# Designing a minibinder for a Brassicaceae HSF-type DNA-binding domain-containing protein

Target sequence: MEARVVSLSPNRMANSFPRGLPSFYIRVYQIVDDPSLDPIISWSKSNNSFIVWKLREFYKEIVLKSAEFDRCFSRFFYNIHRHGFKRIKGPPGILEFGHENFVRGQPQLLRKMMVKTRLEKLEKKRAKSRARKDRVNVEHLLENLQI

Starting binder: SEEEENKRLYERAVQLIIALVEDGMKDEADKKELKEIMRQLAKRDLDKFYLVKNNYEILLGDQ

Predicted structure:
């Protein structure tokens, strides 16, 4: 069924995004896939993660210049986390984030990423009740961060 | 105003997080300042405290 149309237009598969995606998935895929940005942010060798090589430049040249990312450092990385990206441990000085369905050349897989992420959030929501925050042991929280 | 000072503390915390990512968590003065800012935010603006805490965990956790 799908093979009939796609095999006639091989280049279209590389740029086709699924319908119904939050624009954040599309924007992240596009900046990672843009070769002009490779000195700052690029695909990893695994092809299912991206690396931020120059975090300050990423912030100044990409996040602050984009209304889609609310021009806000903290909201960008919070949204990375909320959209299902996982940090991959690596050498100091660089950041790497990925997901099994965030794949170079296969933007159609982003729907699977979205669905898995939403299901995981629903399961966490059912397992967790509303948290009370009026008495927080700040020193304990700070110690757990190992600053 | 208090809101302006809380925003300044938040923005400084973000800059410290960026610096600590870049240097690999080596600057002890930056770590100490970040911890103090987070302590202040926890008393003054809990929403900003959790924004900084979440950012730290995502970017620097387990490092």
């Amino acid at each position: 069924m799908e093979a009939r149309v796609v095999s006639l237009s091989p280049n279209r598969m590389a740029n086709s995004f699924p319908r119904g995606l939050p624009s954040f998935y599309i924007r992240v895929y596009q900046i990672v896939d843009d070769p002009s940005l490779d000195p700052i942010i690029s695909w990893s060798k695994s092809n299912n993660s991206f690396i931020v090589w120059k975090l300050r430049e990423f912030y100044k040249e990409i996040v602050l210049k984009s209304a889609e990312f609310d021009r806000c450092f903290s909201r960008f990385f919070y949204n990375i986390h909320r959209h299902g990206f996982k940090r991959i441990k690596g050498p100091p000085g660089i950041l790497e984030f990925g997901h099994e369905n965030f794949v170079r050349g296969q933007p159609q897989l982003l729907r699977k990423m979205m669905v898995k992420t939403r299901l995981e959030k629903l399961e966490k929501k059912r397992a967790k009740s509303r948290a009370r925050k009026d008495r927080v042991n700040v020193e304990h929280l700070l110690e757990n961060l190992q600053i | 105003s208090e809101e302006e000072e809380n925003k300044r503390l938040y923005e400084r915390a973000v800059q410290l997080i960026i610096a600590l990512v870049e240097d690999g968590m080596k600057d002890e003065a930056d770590k100490k300042e970040l911890k103090e800012i987070m302590r202040q935010l926890a008393k003054r603006d809990l929403d900003k405290f959790y924004l900084v805490k979440n950012n730290y965990e995502i970017l620097l956790g387990d490092q």

All structures and binding effects described here were computed, and none was measured.

## Trial 1: I18Q, G24V, I58L, D62N

These four changes were predicted to be severely damaging, and the variant could not be placed reliably on the target. Binder Ile18, in helix 1, had rested against target Leu55, Arg56, Tyr59 and Phe73, while Ile58, in helix 3, met target Phe77, His81 and Phe97. Glutamine brought a polar group to the first largely hydrophobic patch, and leucine changed the branching at the second. Either could have spoiled the fit. The two loop positions had only grazed the target.

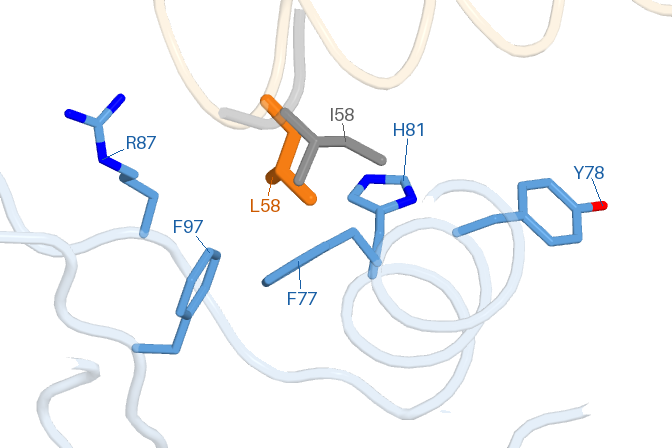
I58L beside target Phe77, His81 and Phe97, with the old side chain gray, the new one orange and target residues blue. Throughout, dashed lines are the polar contacts of just the one model drawn; the text counts only contacts that most of the models share.

## Trial 2: Y50D, E57F, L59Q, L60T

Modelling rated this helix 3 set as highly damaging, with no dependable binding mode. Binder Leu59 had nestled among target Phe73, Phe77, Leu95 and Phe97, where glutamine's amide would find few hydrogen-bond partners. That is a plausible cause, although Glu57, which lay against target Leu145, changed too, as did the peripheral Tyr50 and Leu60.

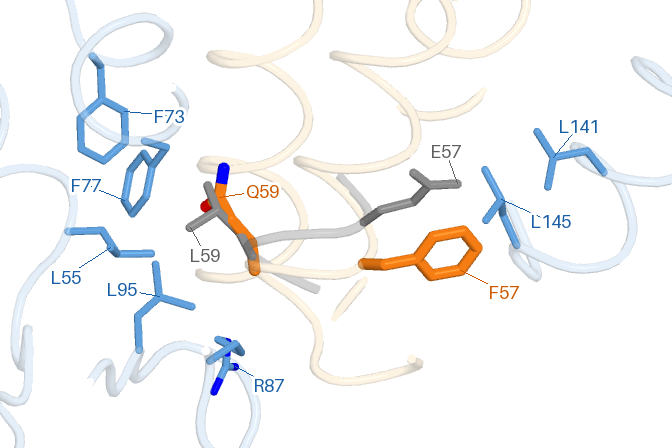
L59Q and E57F with target Phe73, Phe77, Leu95 and Leu145.

## Trial 3: I18V, G24A, K31R, I58T

Despite their modest look, these changes were predicted to be very damaging, and no convincing complex emerged. Both interface isoleucines shrank, and position 58 gained a hydroxyl, so lost hydrophobic packing is a reasonable guess. K31R, in helix 2 beside target Ile147, kept its charge, while G24A restricted a flexible loop position.

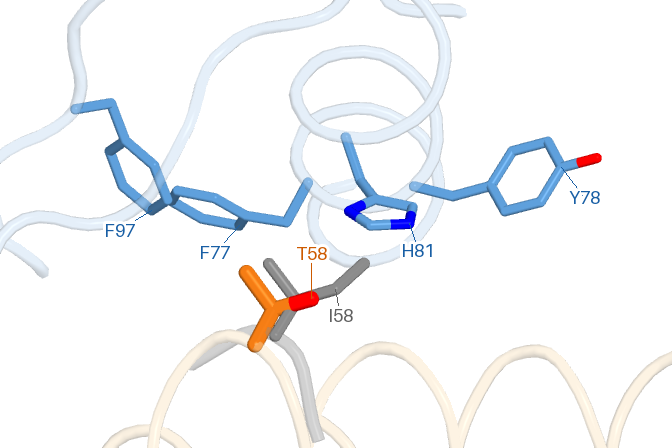
I58T near target Phe77, Tyr78, His81 and Phe97.

## Trial 4: M38W, L60E

The prediction for this pair was strongly damaging. Binder Met38 had lain against Leu142 and Leu145 in the target's C-terminal helix, but neither new residue held a lasting contact. Binder Lys35 and Arg39 also left target Leu142, and Arg39 lost its salt bridge to target Glu139. These losses along helix 2 suggest that a rigid indole could not fit where flexible methionine had, though L60E may have contributed.

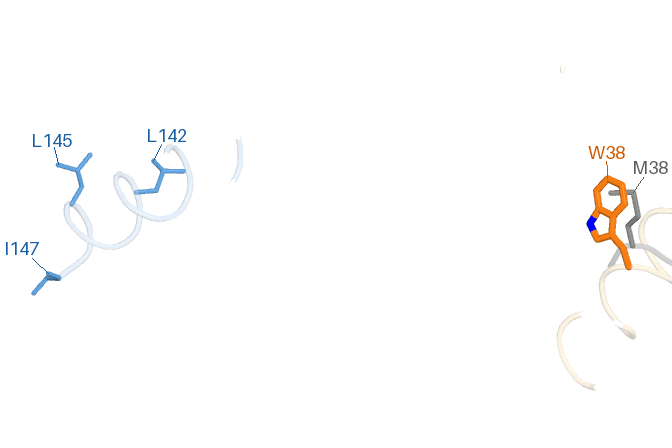
M38W with target Leu142, Leu145 and Ile147.

## Trial 5: E5K, Q15E, Y50F, L51M

This set was predicted to be advantageous and became the running best. Binder Gln15 had hydrogen-bonded to target Arg56, and Glu15 turned that into a salt bridge, adding charge attraction. Met51 reached target Ser74, which Leu51 had not steadily touched. Neither Lys5 nor Phe50 made a persistent contact. The two new interactions could explain the gain, but no change was tested alone.

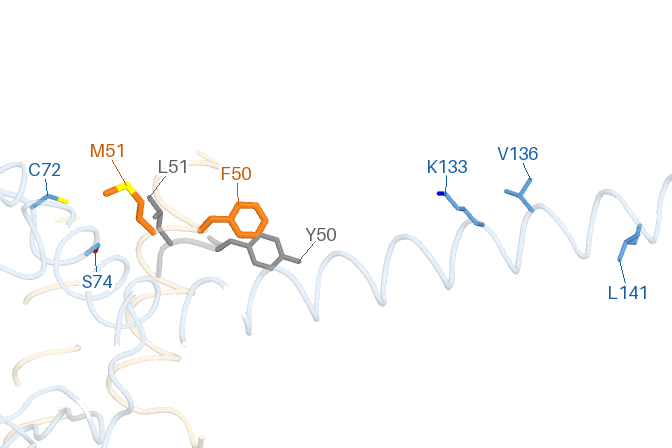
Y50F and L51M with target Ser74, Val136 and Leu141.

## Trial 6: V21Y, I58W

Against the new running best, these changes were computed to be severely damaging, leaving the binder's position unresolved. Binder Val21 had fitted against target Leu55 and Leu95 while its backbone hydrogen-bonded to that of target Gly93. Tyrosine may have crowded that close approach, and tryptophan may have overfilled the aromatic site around position 58.

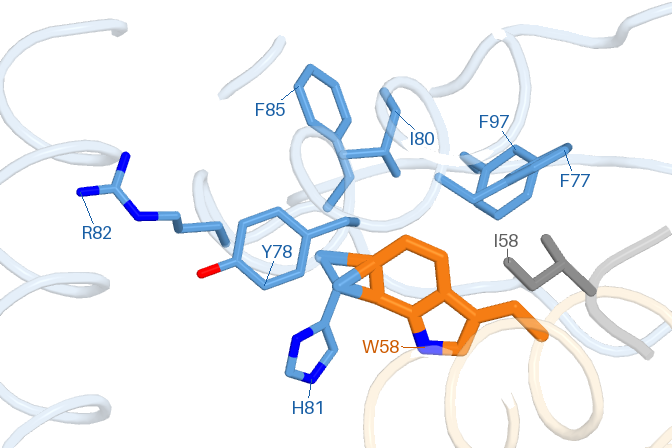
I58W among target Phe77, Tyr78, His81 and Phe97.

## Trial 7: E15W, A19Q, L59R, Q63V

A heavily damaging effect was predicted here, with no trustworthy complex. E15W removed the acid paired with target Arg56, and L59R introduced a charge where leucine had met the target's hydrophobic cluster. Both seem likelier causes than the changes at binder Ala19 and Gln63, which had little or no contact.

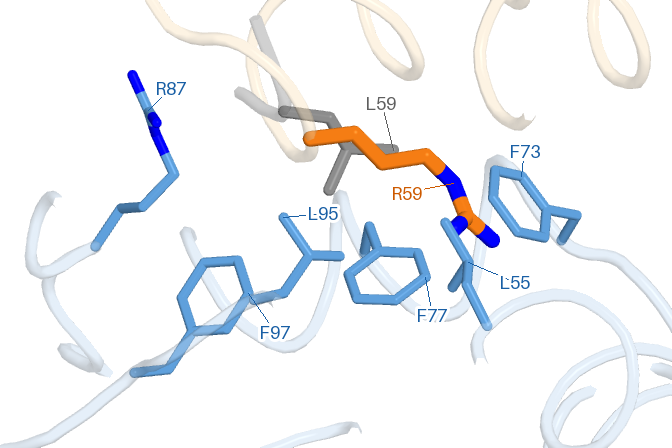
L59R overlaid on the earlier pose, with target Phe73, Phe77, Leu95 and Phe97.

## Trial 8: I58V, D62Q

This pair, too, was predicted to be very damaging. Binder Val58 still touched target Phe77, His81 and Phe97, but the backbone hydrogen bond from this position to target Arg87 disappeared. Gln62, like Asp62, only brushed target Arg87 and Lys89. Valine, one carbon smaller, may have filled its site less well, or the lost negative charge near two basic residues may have mattered.

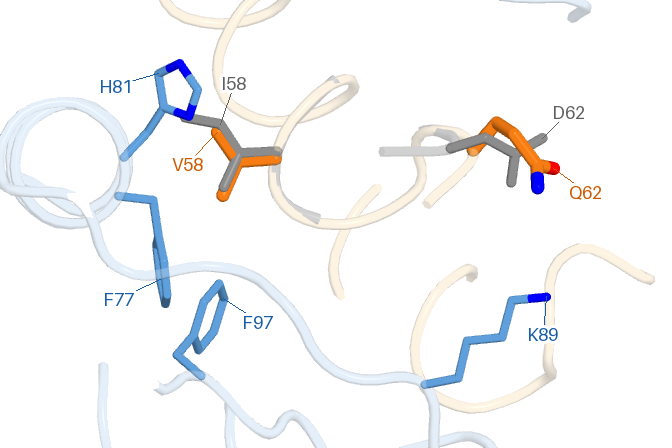
I58V and D62Q with target Phe77, His81, Lys89 and Phe97, the old binder overlaid on the new pose.

## Trial 9: Y10R, E15M, L59M, Q63S

The combination was predicted to be plainly damaging. Binder Arg10 still touched target Ser74 but lost tyrosine's hydrogen bond and sat near the like-charged target Arg75. Met15 traded the Arg56 salt bridge for contact with target Tyr59, from which binder Val14 and Ile18 withdrew. Met59 kept target Phe77 and Leu95 but lost Phe73 and Phe97, and binder Asn55 also left Phe73. Ser63 merely skimmed target Lys89. The cost was probably spread over several sites.

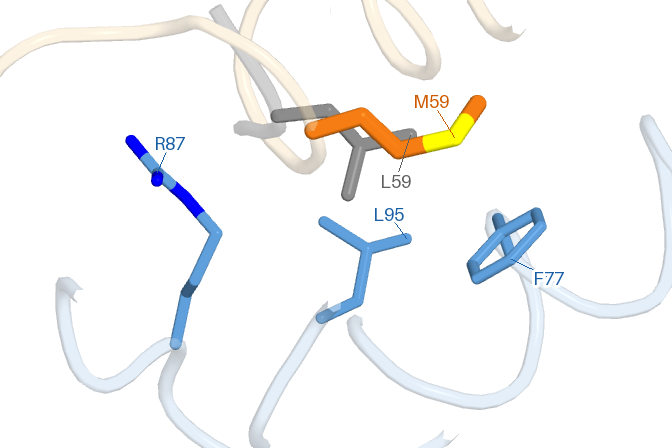
L59M with target Phe77, Arg87 and Leu95, the old binder overlaid on the new pose.

## Trial 10: A19Q, E22D, G24V, I58Q

These changes were modelled as severely damaging, and the binder found no reliable placement. I58Q put an amide against the target's aromatic rings, while E22D shortened a binder side chain that formed a salt bridge with target Arg56. Positions 19 and 24 had little contact, although valine may have strained a loop that previously held glycine.

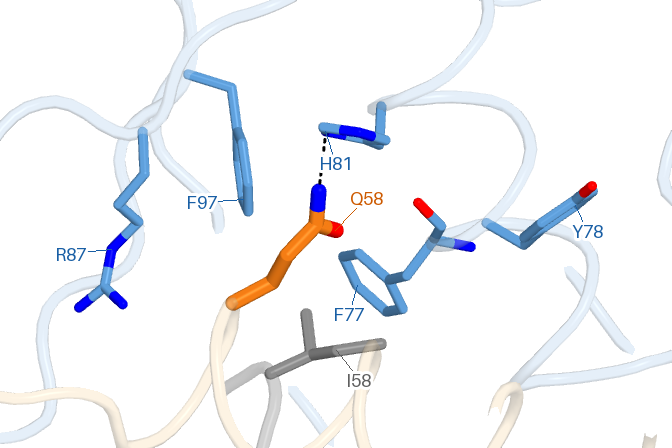
I58Q near target Phe77, His81, Arg87 and Phe97.

## Trial 11: G24I, I58Y

The predicted effect was again highly damaging, without a credible bound structure. Tyrosine may have been too large for the space binder Ile58 occupied by target Phe77, His81 and Phe97. However, branched isoleucine also allows far fewer backbone conformations than glycine, so the binder's loop at position 24 could have been responsible.

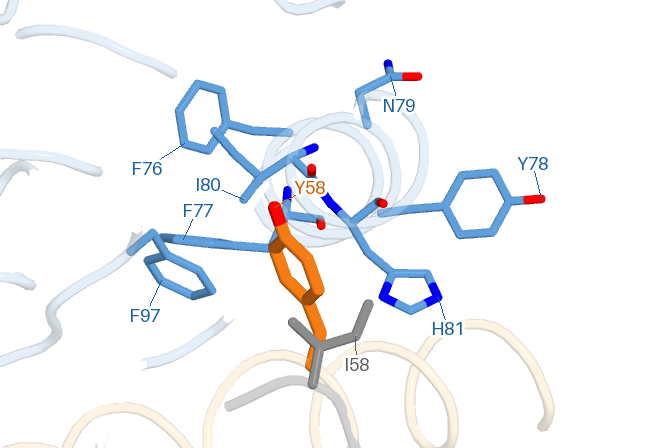
I58Y overlaid on the earlier pose, with target Phe77, Tyr78, His81 and Phe97.

## Trial 12: A19W, G61W

Adding two tryptophans was predicted to be damaging. Binder Trp19 lay against target Arg56, which alanine had hardly reached, and Trp61 met target Leu145. However, the backbone hydrogen bond from binder Gly61 to target Arg87 was lost. The added surface apparently did not make up for disturbing the binder's tail.

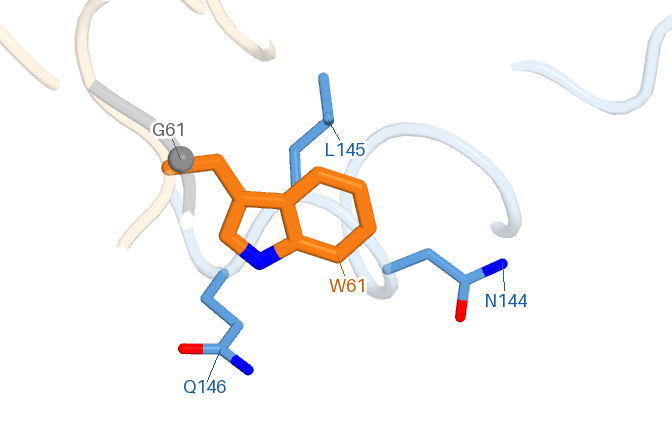
G61W with target Asn144, Leu145 and Gln146, the old binder overlaid on the new pose.

## Trial 13: Y10R, E22Q

This pair was clearly damaging in the prediction. Binder Tyr10 had both pressed against and hydrogen-bonded to target Ser74, whereas arginine only grazed Cys72 and Ser74. Neutral Gln22 gave up the salt bridge to target Arg56. Elsewhere, binder Asn55 left target Phe73 and Gly61 lost its bond to target Arg87, suggesting wider loosening.

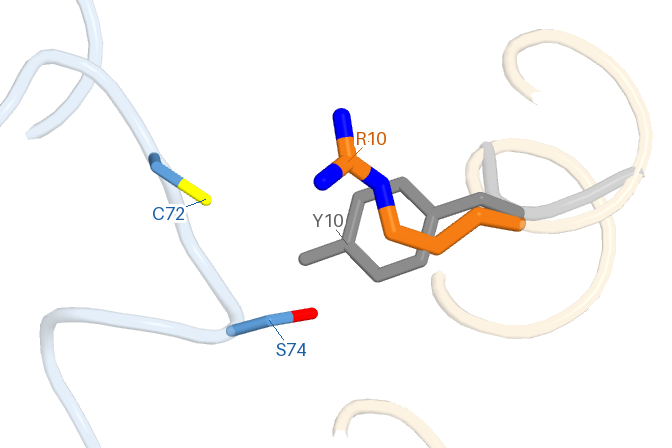
Y10R with target Cys72 and Ser74, the old binder overlaid on the new pose.

## Trial 14: V14F, L59F

These two changes were predicted to be strongly damaging, and the complex could not be modelled with confidence. Binder Val14 had touched target Tyr59 and Phe73, and Leu59 also met Phe73. Both replacements stayed hydrophobic, so crowding from two added rings around the same target residue is a possible explanation.

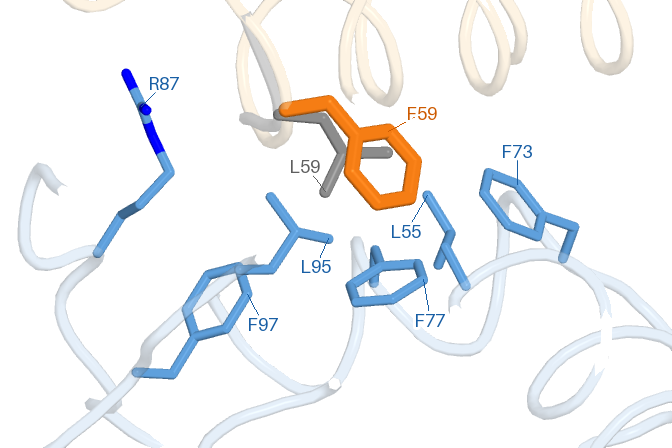
L59F overlaid on the earlier pose, with target Phe73, Phe77, Leu95 and Phe97.

## Trial 15: D47E, N55T

The prediction for this helix 3 pair was advantageous, and both changes joined the running best. Binder Asn55 had touched target Phe73 and Ser74, though without the hydrogen bonds it made in the starting design. Thr55 kept the Phe73 contact and hydrogen-bonded to Ser74. Threonine's methyl and hydroxyl seem well matched to a ring beside a serine. Position 47 had no lasting contact before or after, but an indirect contribution cannot be excluded.

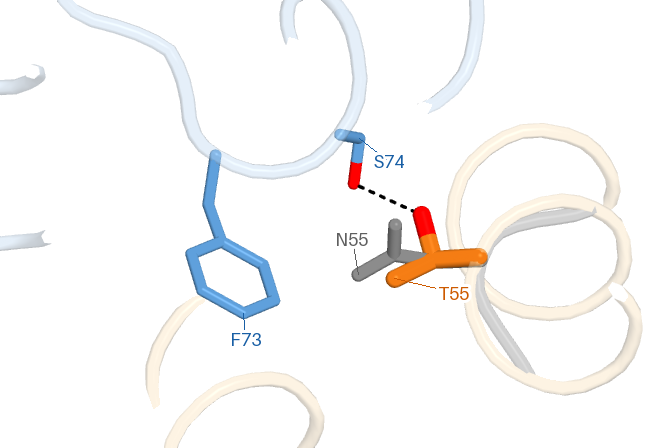
N55T with target Phe73 and Ser74, the old binder overlaid on the new pose.

## Trial 16: E15D, E22Q

These changes were predicted to be tolerated, performing about as well as the running best, and were not carried forward. Binder Asp15 preserved its salt bridge to target Arg56. Gln22 lost the other one, and binder Val21 slipped off target Leu95. One acid at Arg56 thus appeared sufficient. This also points toward Y10R as the main cost in trial 13, although the backgrounds differed.

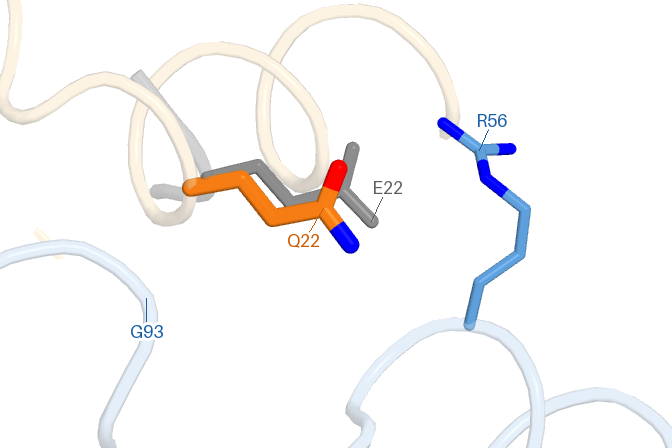
E22Q with target Arg56 and Gly93.

## Trial 17: D23E, K31E, R39Q, L59K

Prediction marked this set as severely damaging, and the binder shifted on the target. Lys59 kept the backbone hydrogen bond to target Arg87 but none of leucine's hydrophobic packing. Binder Glu31 lost target Ile147, Gln39 lost Glu139 and Leu142, and Glu23 made no lasting contact. Binder Met38, Phe50 and Lys53 also lost contacts with the target's C-terminal helix. New interactions from binder Met51, Asp62 and Gln63 evidently did not compensate.

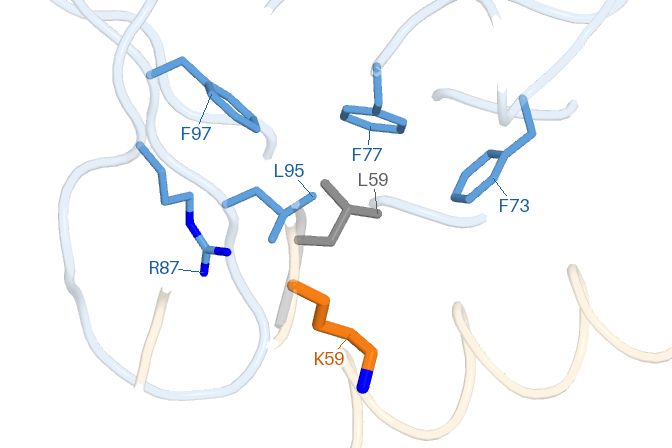
L59K with target Phe73, Phe77, Arg87, Leu95 and Phe97.

## Trial 18: Y10F, F50Q, E57L, L59Q

This group was predicted to be very damaging and gave no dependable pose. Y10F removed the hydroxyl available for hydrogen bonding to target Ser74. Glutamines replaced binder Phe50, which by now rested on target Val136 and Leu141, and Leu59, probably weakening two hydrophobic contacts at once. The effect of E57L, beside target Leu145, could not be separated.

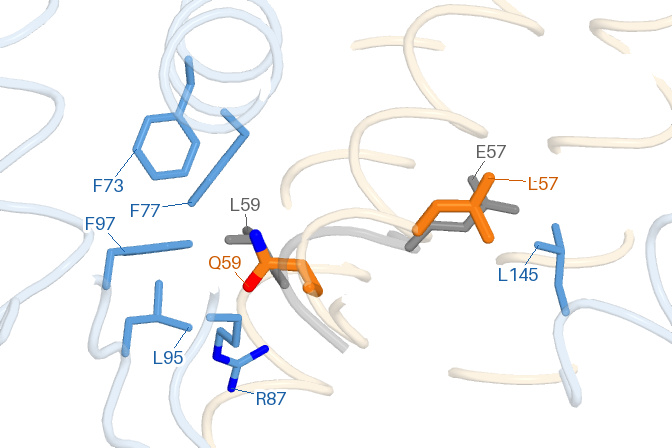
L59Q and E57L with target Phe73, Phe77, Phe97 and Leu145.

## Trial 19: L59F, D62Q

The computed effect was strongly damaging, which the contacts do not fully explain. Binder Phe59 kept all of leucine's partners and added target Leu55, and binder Val21 gained packing against target Gly93. Meanwhile, binder Gly61 lost its hydrogen bond to target Arg87, and position 62 no longer brushed that residue. The larger ring may have displaced the tail, but D62Q also appeared in trial 8 and could be costly itself.

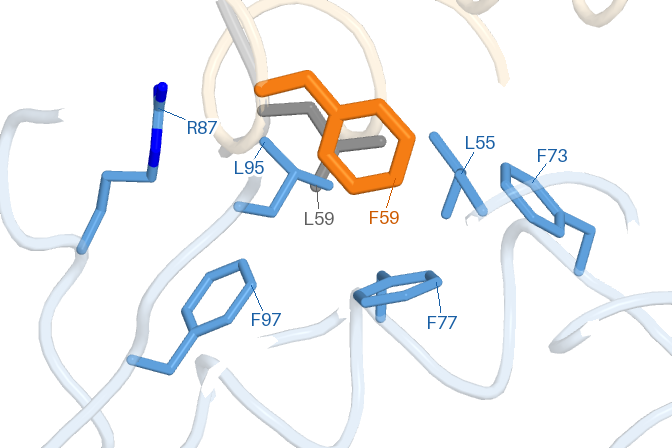
L59F with target Leu55, Phe73, Phe77, Leu95 and Phe97.

## The final design

The overall best came from trial 15 and carried E5K, Q15E, D47E, Y50F, L51M and N55T. It was predicted to be far better than the starting binder, with a confidently modelled interface.

Final binder: SEEEKNKRLYERAVELIIALVEDGMKDEADKKELKEIMRQLAKRDLEKFFMVKNTYEILLGDQ

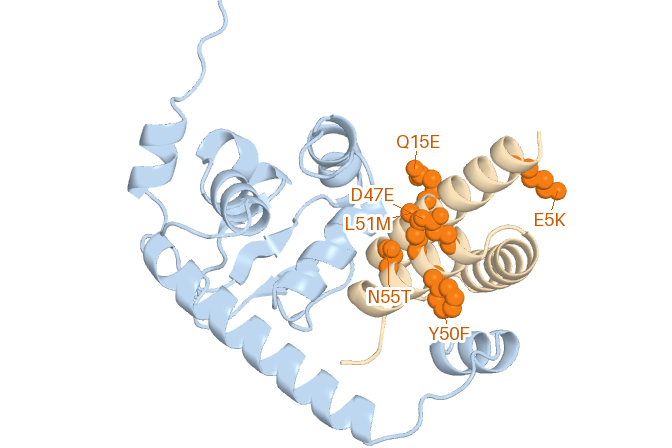
The final complex, with the target pale blue, the binder pale orange and side chains that differ from the start as orange spheres.

## What this target wants from a binder

The predictions favored medium-sized aliphatic side chains at the centre: binder Ile58 against target Phe77, His81 and Phe97, and Leu59 against target Phe73, Phe77, Leu95 and Phe97. Every variant that altered either fared worse, though always with other changes present. Binder Val14, Ile18 and Val21 extended this packing across target Leu55, Tyr59, Phe73 and Leu95.

Around that centre, the models favored an acid at binder position 15 for target Arg56, with the second acid at 22 apparently dispensable. Target Ser74 suited the hydroxyl-bearing Tyr10 and Thr55, with Met51 alongside. The target's C-terminal helix was covered by binder Met38, Phe49, Phe50 and Tyr56, with Arg39 pairing with target Glu139.

The predictions argued against polar, charged or bulky aromatic residues in the central sites, tryptophan at 38 and arginine at 10. They also favored leaving binder Gly24, Gly61 and Asp62 alone, on less direct evidence, and preserving the backbone hydrogen bonds to target Arg87.